Target, a putative membrane associated progesterone receptor from Perkinsus marinus: MTIPTKAGWTAAELSAYDGSNDTPILIGVKGKVYNVWTRPDFYGPGGGYHVFAGRDASRLLAKGILDEADDNGEELNKHELEQLDDWAQMFESKYPYVGTLAE

Starting nanobody (VHH): QVQLVESGGSLVQPGGSLRLSCAASGRTFSNYIMGWFRQAPGKEREFVAAISSNGGEINYADSAKGRFTLSRDNTKNTVYLQMNSLKPDDTAVYYCAARLGFFIGRGEDTYDYWGQGTQVTVSS

The site on the target combines helix residues, including F42, F52, H79, E82, D85, D86, W87, M90 and K94, with the loop residues R39, G48, Y49, G64 and L66. Numbering runs sequentially along each chain, without an antibody scheme, and every mutation is in the nanobody. All structures and binding outcomes here are computed predictions, with no affinity measurements behind them. The starting design, which is the first lead, has no reliably modelled binding position.

Round 1 tries N31D+F102Y+D109W, which is expected to reduce affinity. The mutations add an acid to CDR1 and, in CDR3, add a hydroxyl and swap an acid for a bulky ring. Neither version settles convincingly on the target, so contacts cannot explain the difference.

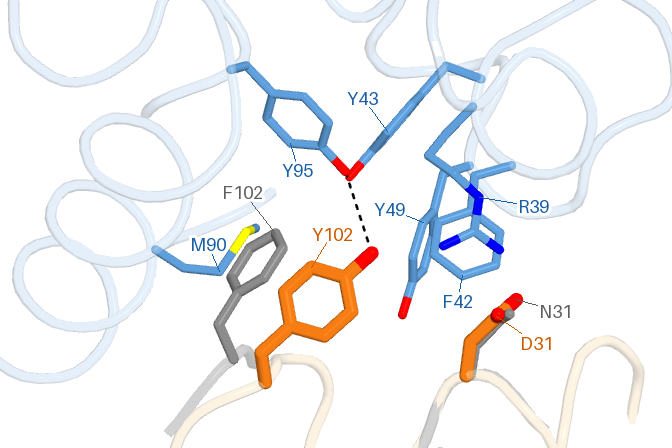
F102Y and N31D near target F42, Y49 and M90, with the old binder laid onto the new pose, old side chains gray, new ones orange and target residues blue. Only one of the repeated predictions is pictured each time, with dashes for its possible hydrogen bonds; some don't hold up in repeat predictions, and the text doesn't count them.

Round 2 makes S30R alone, and affinity is expected to fall. A long, positive side chain replaces a small polar one in CDR1, but the placement stays uncertain and offers no explanation. The starting design remains the current lead.

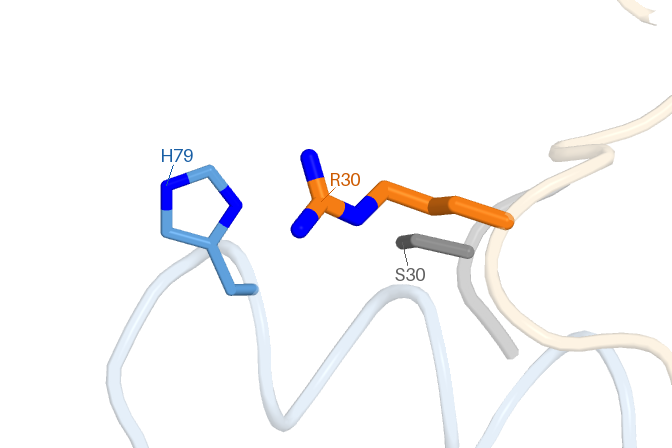
S30R shown with target H79.

In round 3, S30R+G105Y is expected to enhance affinity, and it becomes the current lead. A well-defined complex appears: R30 hydrogen bonds to target H79 and forms a salt bridge with target E82, while Y105 in CDR3 rests against target F42. Since S30R alone fares worse, G105Y makes the difference in this background, plausibly by supplying an aromatic surface that glycine lacks. Whether it would work without R30 is untested.

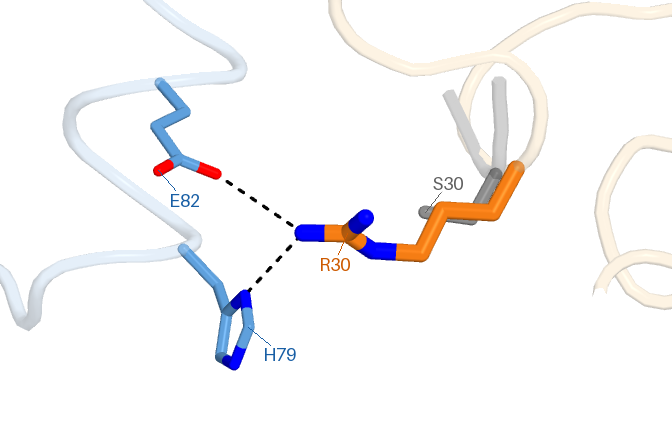
S30R shown with target H79 and E82.

Round 4 brings Y32N+F102V+Y105M and a large expected drop in affinity. In the current lead, Y32 in CDR1 only grazes target D86, but F102 lies among target Y49, F52, G64, I65, L66 and W87, with a backbone hydrogen bond to that tyrosine. Y105 covers target F42. With all three rings gone, the model no longer places the nanobody reliably. Lost aromatic packing is a likely cause, though the mutations cannot be separated.

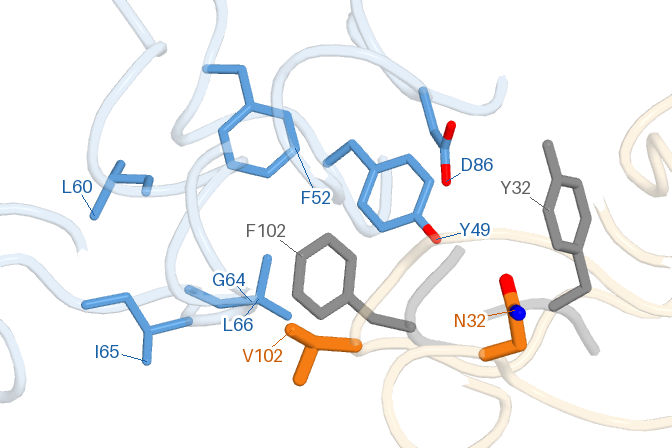
F102V and Y32N shown with target Y49, F52, L66 and D86.

L100R+F102L, in round 5, is also expected to reduce affinity sharply. L100 in CDR3 normally sits against target D86 and W87, and the variant has no dependable pose. Arginine might seem a good partner for the aspartate, but it also brings charge up to the tryptophan, while leucine at 102 lacks phenylalanine's broad, flat face. Either could be responsible.

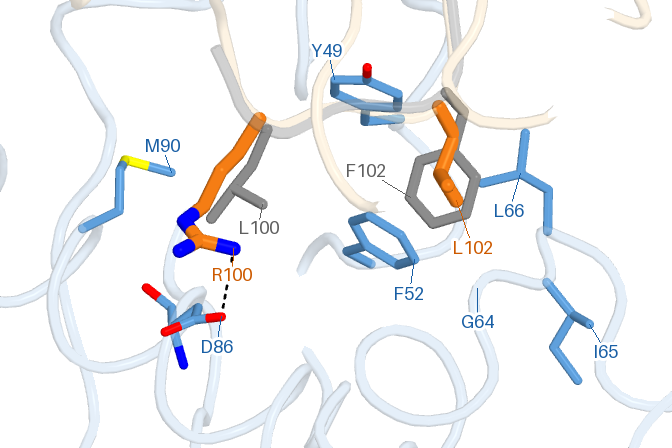
F102L and L100R shown with target Y49, F52, D86 and M90.

For round 6, R27H+G101Y+T110R, the expectation is much lower affinity. The current lead has R27 in CDR1 salt bridged to target D85 and D86. In CDR3, G101 brushes target Y49 and W87, and T110 touches target F42. The variant loses its defined placement. Crowding from the larger CDR3 side chains is one possibility, but no single mutation can be blamed.

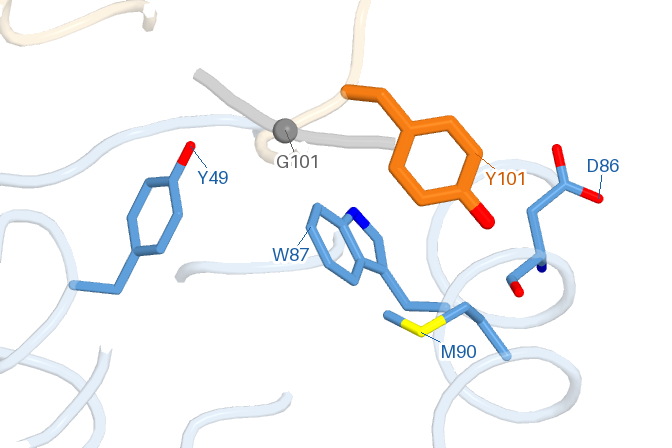
G101Y shown with target Y49, D86, W87 and M90.

Round 7's F103I is expected to enhance affinity and is carried forward. Like the phenylalanine, I103 lies against target G48, Y49 and L66 and keeps a backbone hydrogen bond to the tyrosine. Its CDR3 neighbour F102 now also reaches target Q83. A compact hydrophobic side chain apparently serves well here, perhaps letting the loop seat a little better.

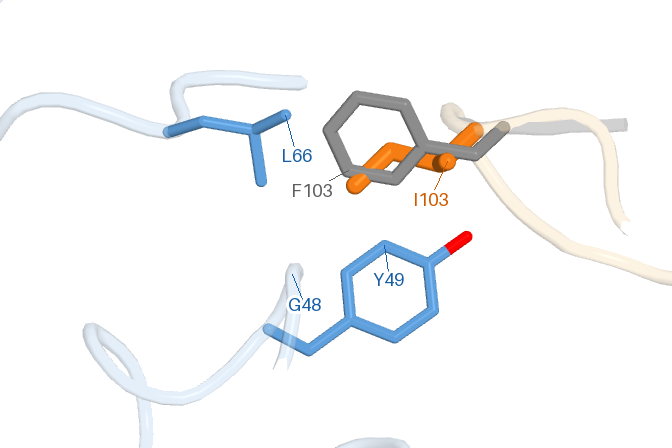
F103I shown with target G48, Y49 and L66.

With Y32E+L100N+Y105G in round 8, expected affinity falls steeply and the pose becomes uncertain. E32 puts an acid where the tyrosine skims target D86, N100 makes the contact with target W87 polar, and G105 removes the ring that now lies on target F42 and Y49. Charge repulsion and lost hydrophobic contact are both reasonable readings.

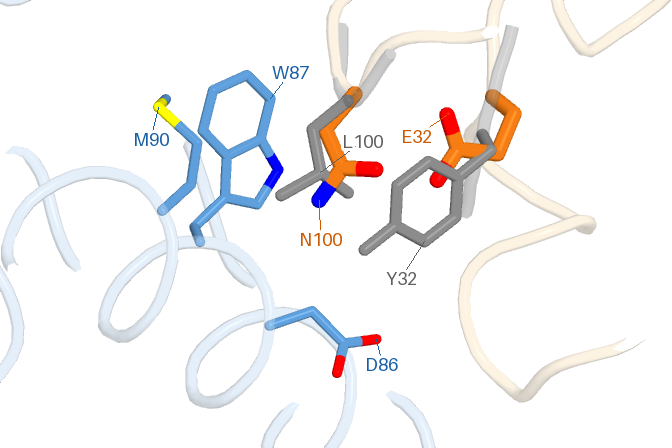
L100N and Y32E shown with target D86, W87 and M90.

Round 9, T28G+G101M, is expected to reduce affinity greatly. This time the complex stays defined. In CDR1, T28 hydrogen bonds to and leans on target D86, which G28 hardly reaches. M101 presses against target Y49 and W87 more than glycine does, yet the nanobody loses R99's hydrogen bond to target Y49 and F102's contact with target Q83. Methionine may be displacing the loop, though the missing threonine could matter just as much.

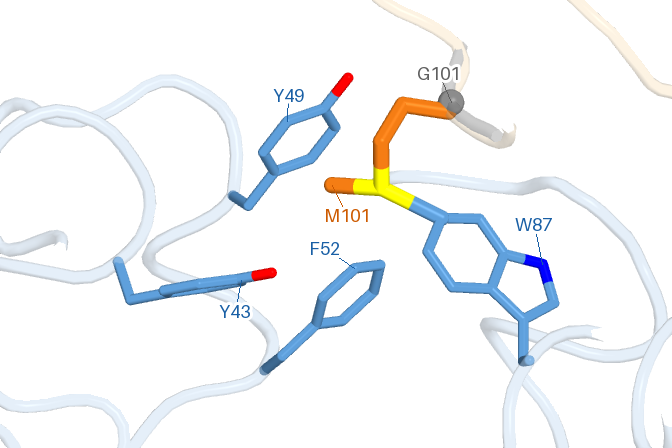
G101M shown with target Y43, Y49, F52 and W87.

A large loss of affinity is expected from F102V+T110W in round 10. In the current lead, F102 nestles among target Y49, F52, L61, G64, L66, Q83 and W87, and T110 meets target F42. The variant has no trustworthy placement. Valine is probably too short to fill that space, but tryptophan at 110 could also be too large.

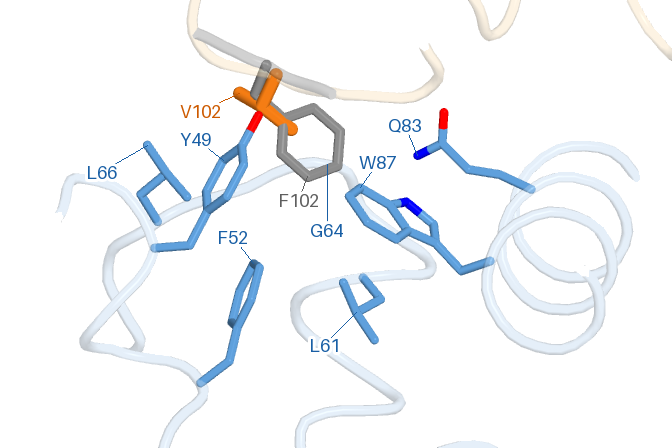
F102V shown with target Y49, F52, L61, Q83 and W87.

Round 11 changes only D112N, and it is expected to reduce affinity severely. D112 in CDR3 forms a salt bridge with target K94, whereas the N112 variant cannot be placed with confidence. Asparagine is almost the same size and shape as aspartate, so the negative charge is very likely what counts.

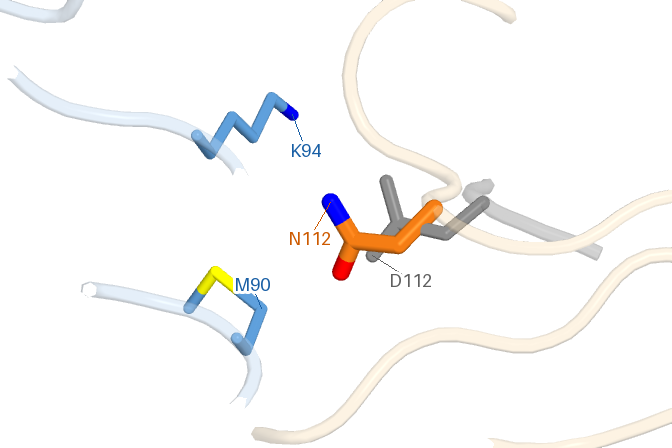
D112N shown with target M90 and K94.

L100I, in round 12, is expected to leave affinity about the same. Isoleucine keeps leucine's contacts with target D86 and W87 and adds target M90. Both hydrophobic shapes seem acceptable, and the extra contact brings no clear benefit, so the current lead keeps L100.

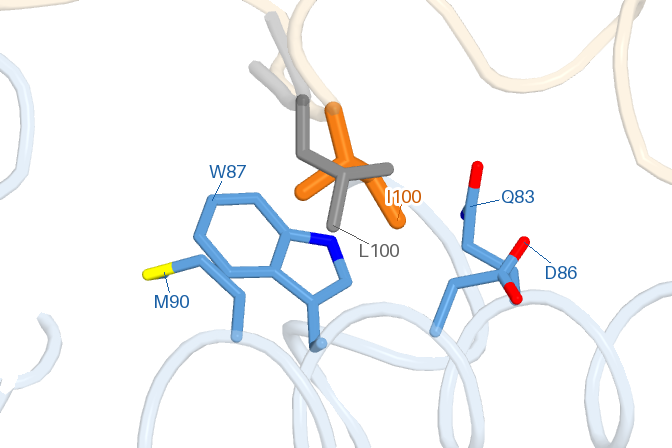
L100I shown with target D86, W87 and M90.

In round 13, D109Y lowers the expected affinity. D109 in CDR3 is only at the fringe of target R39, while Y109 makes a backbone hydrogen bond to it. R27 also gains a hydrogen bond to target Q89, but F102 loses its packing against target Y49. That loss, or the removal of an acid near an arginine, may outweigh the new bonds.

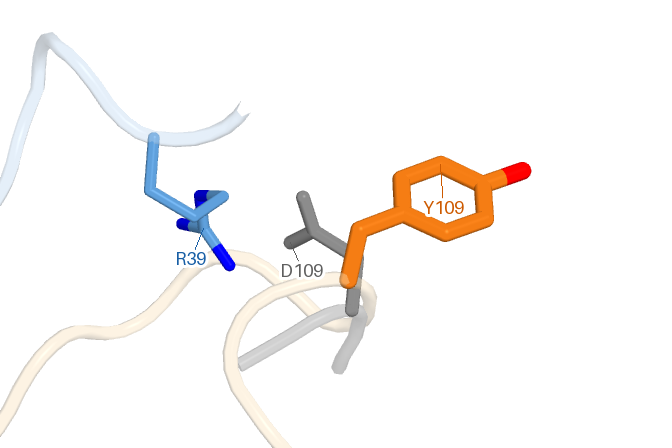
D109Y shown with target R39.

Round 14 tests T28R, with no real change in affinity expected. Threonine's hydrogen bond to target D86 gives way to salt bridges with target D85 and D86, plus contact with target E82. Arginine suits this acidic stretch, but the nanobody's R27 already pairs with the same aspartates in the current lead, so another positive charge may add little. The mutation is not kept.

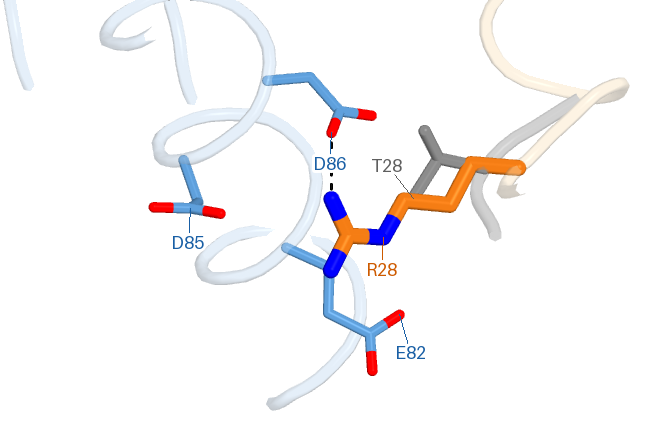
T28R shown with target E82, D85 and D86.

Round 15 combines R27L+T28R+L100I, which is expected to enhance affinity substantially and becomes the current lead. L27 gives up the salt bridges and has no stable contact with the target. R28 forms a salt bridge with target D86, hydrogen bonds to the backbone of target E82 and lies along both. I100 again meets target D86, W87 and M90. T28R and L100I are each neutral alone, so the gain needs either R27L or the combination. One reading is that a single arginine at 28 serves the acidic helix better than two adjacent ones, but R27L is never tested by itself.

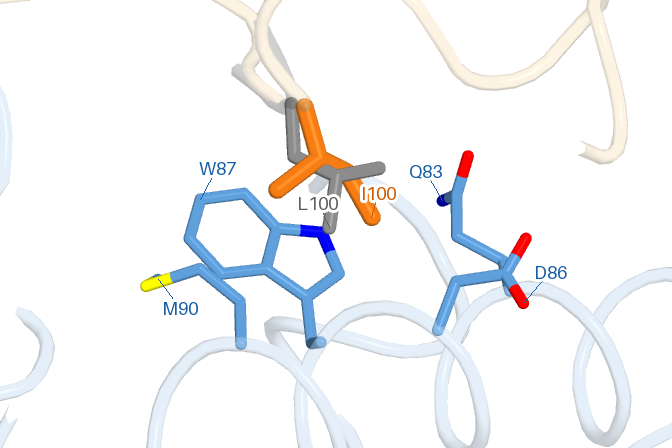
L100I shown with target Q83, D86, W87 and M90.

I103K, in round 16, is expected to cut affinity heavily. Lysine retains the backbone hydrogen bond to target Y49 and still touches target G48 and Y49, but the contact with target L66 disappears. R28 also loses its hydrogen bond to the backbone of target E82. Phenylalanine and isoleucine both reach the target's leucine, which suggests that this spot prefers a hydrophobic side chain to a charged one.

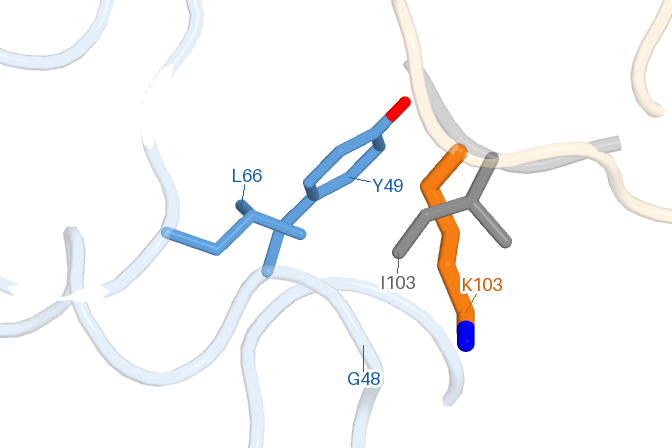
I103K shown with target G48, Y49 and L66.

Round 17 makes R99V, which is expected to enhance affinity and is kept. R99 in CDR3 hydrogen bonds to target Y49, whereas V99 makes no lasting contact with the target, and F102 loses touch with target L66. The contacts do not explain this gain. Valine might support the loop's shape better, but that is speculation.

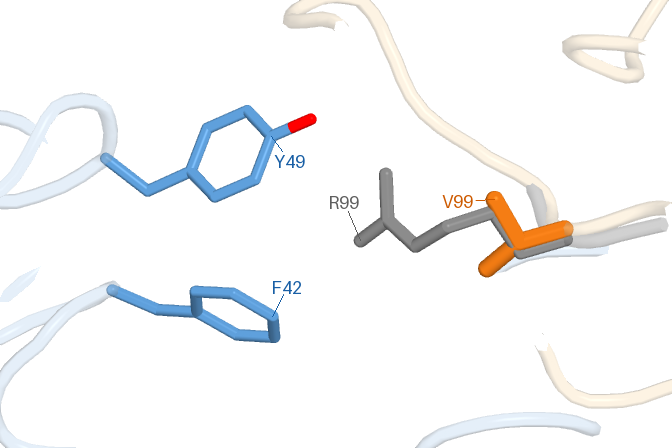
R99V shown with target F42 and Y49.

The round 17 design is the best overall. It carries R27L+T28R+S30R+R99V+L100I+F103I+G105Y and has a confidently modelled interface, with far higher expected affinity than the start.

Final nanobody: QVQLVESGGSLVQPGGSLRLSCAASGLRFRNYIMGWFRQAPGKEREFVAAISSNGGEINYADSAKGRFTLSRDNTKNTVYLQMNSLKPDDTAVYYCAAVIGFIIYRGEDTYDYWGQGTQVTVSS

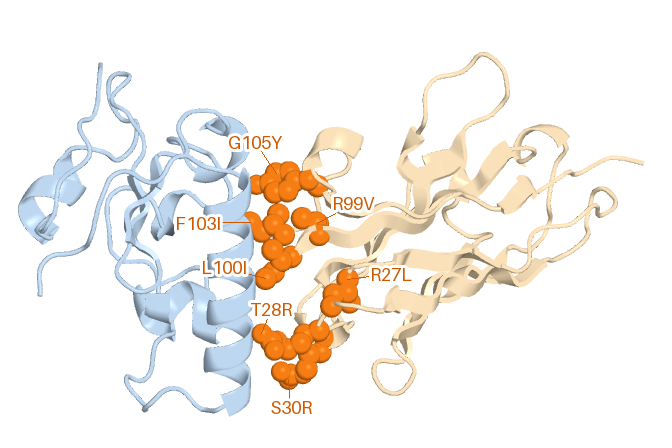
The whole final complex, with the target pale blue, the nanobody pale orange and side chains that differ from the start as orange spheres.

The predictions favor a hydrophobic CDR3 across the target's aromatic patch. F102 sits among target Y49, F52, L61 and W87, and every variant replacing it fares worse, although always alongside other mutations. Position 103 does best with isoleucine against target G48, Y49 and L66, and the backbones of both 102 and 103 hydrogen bond to target Y49. Leucine or isoleucine suits position 100 beside target W87, and tyrosine suits 105 against target F42, which T110 also touches.

Around that core, the models favor matched polar partners. D112 should keep its negative charge for target K94. In CDR1, R28 pairs with target D86, N31 hydrogen bonds to the same aspartate, and R30 hydrogen bonds to target H79. The best design has uncharged, hydrophobic residues at 27 and 99, neither in steady contact with the target.

The clearest things to avoid, by these predictions, are neutralizing D112, putting lysine at 103 and putting tyrosine at 109. Bulk at 101 or 110 and polar side chains at 100 also look unfavorable, though that evidence comes only from combined mutations.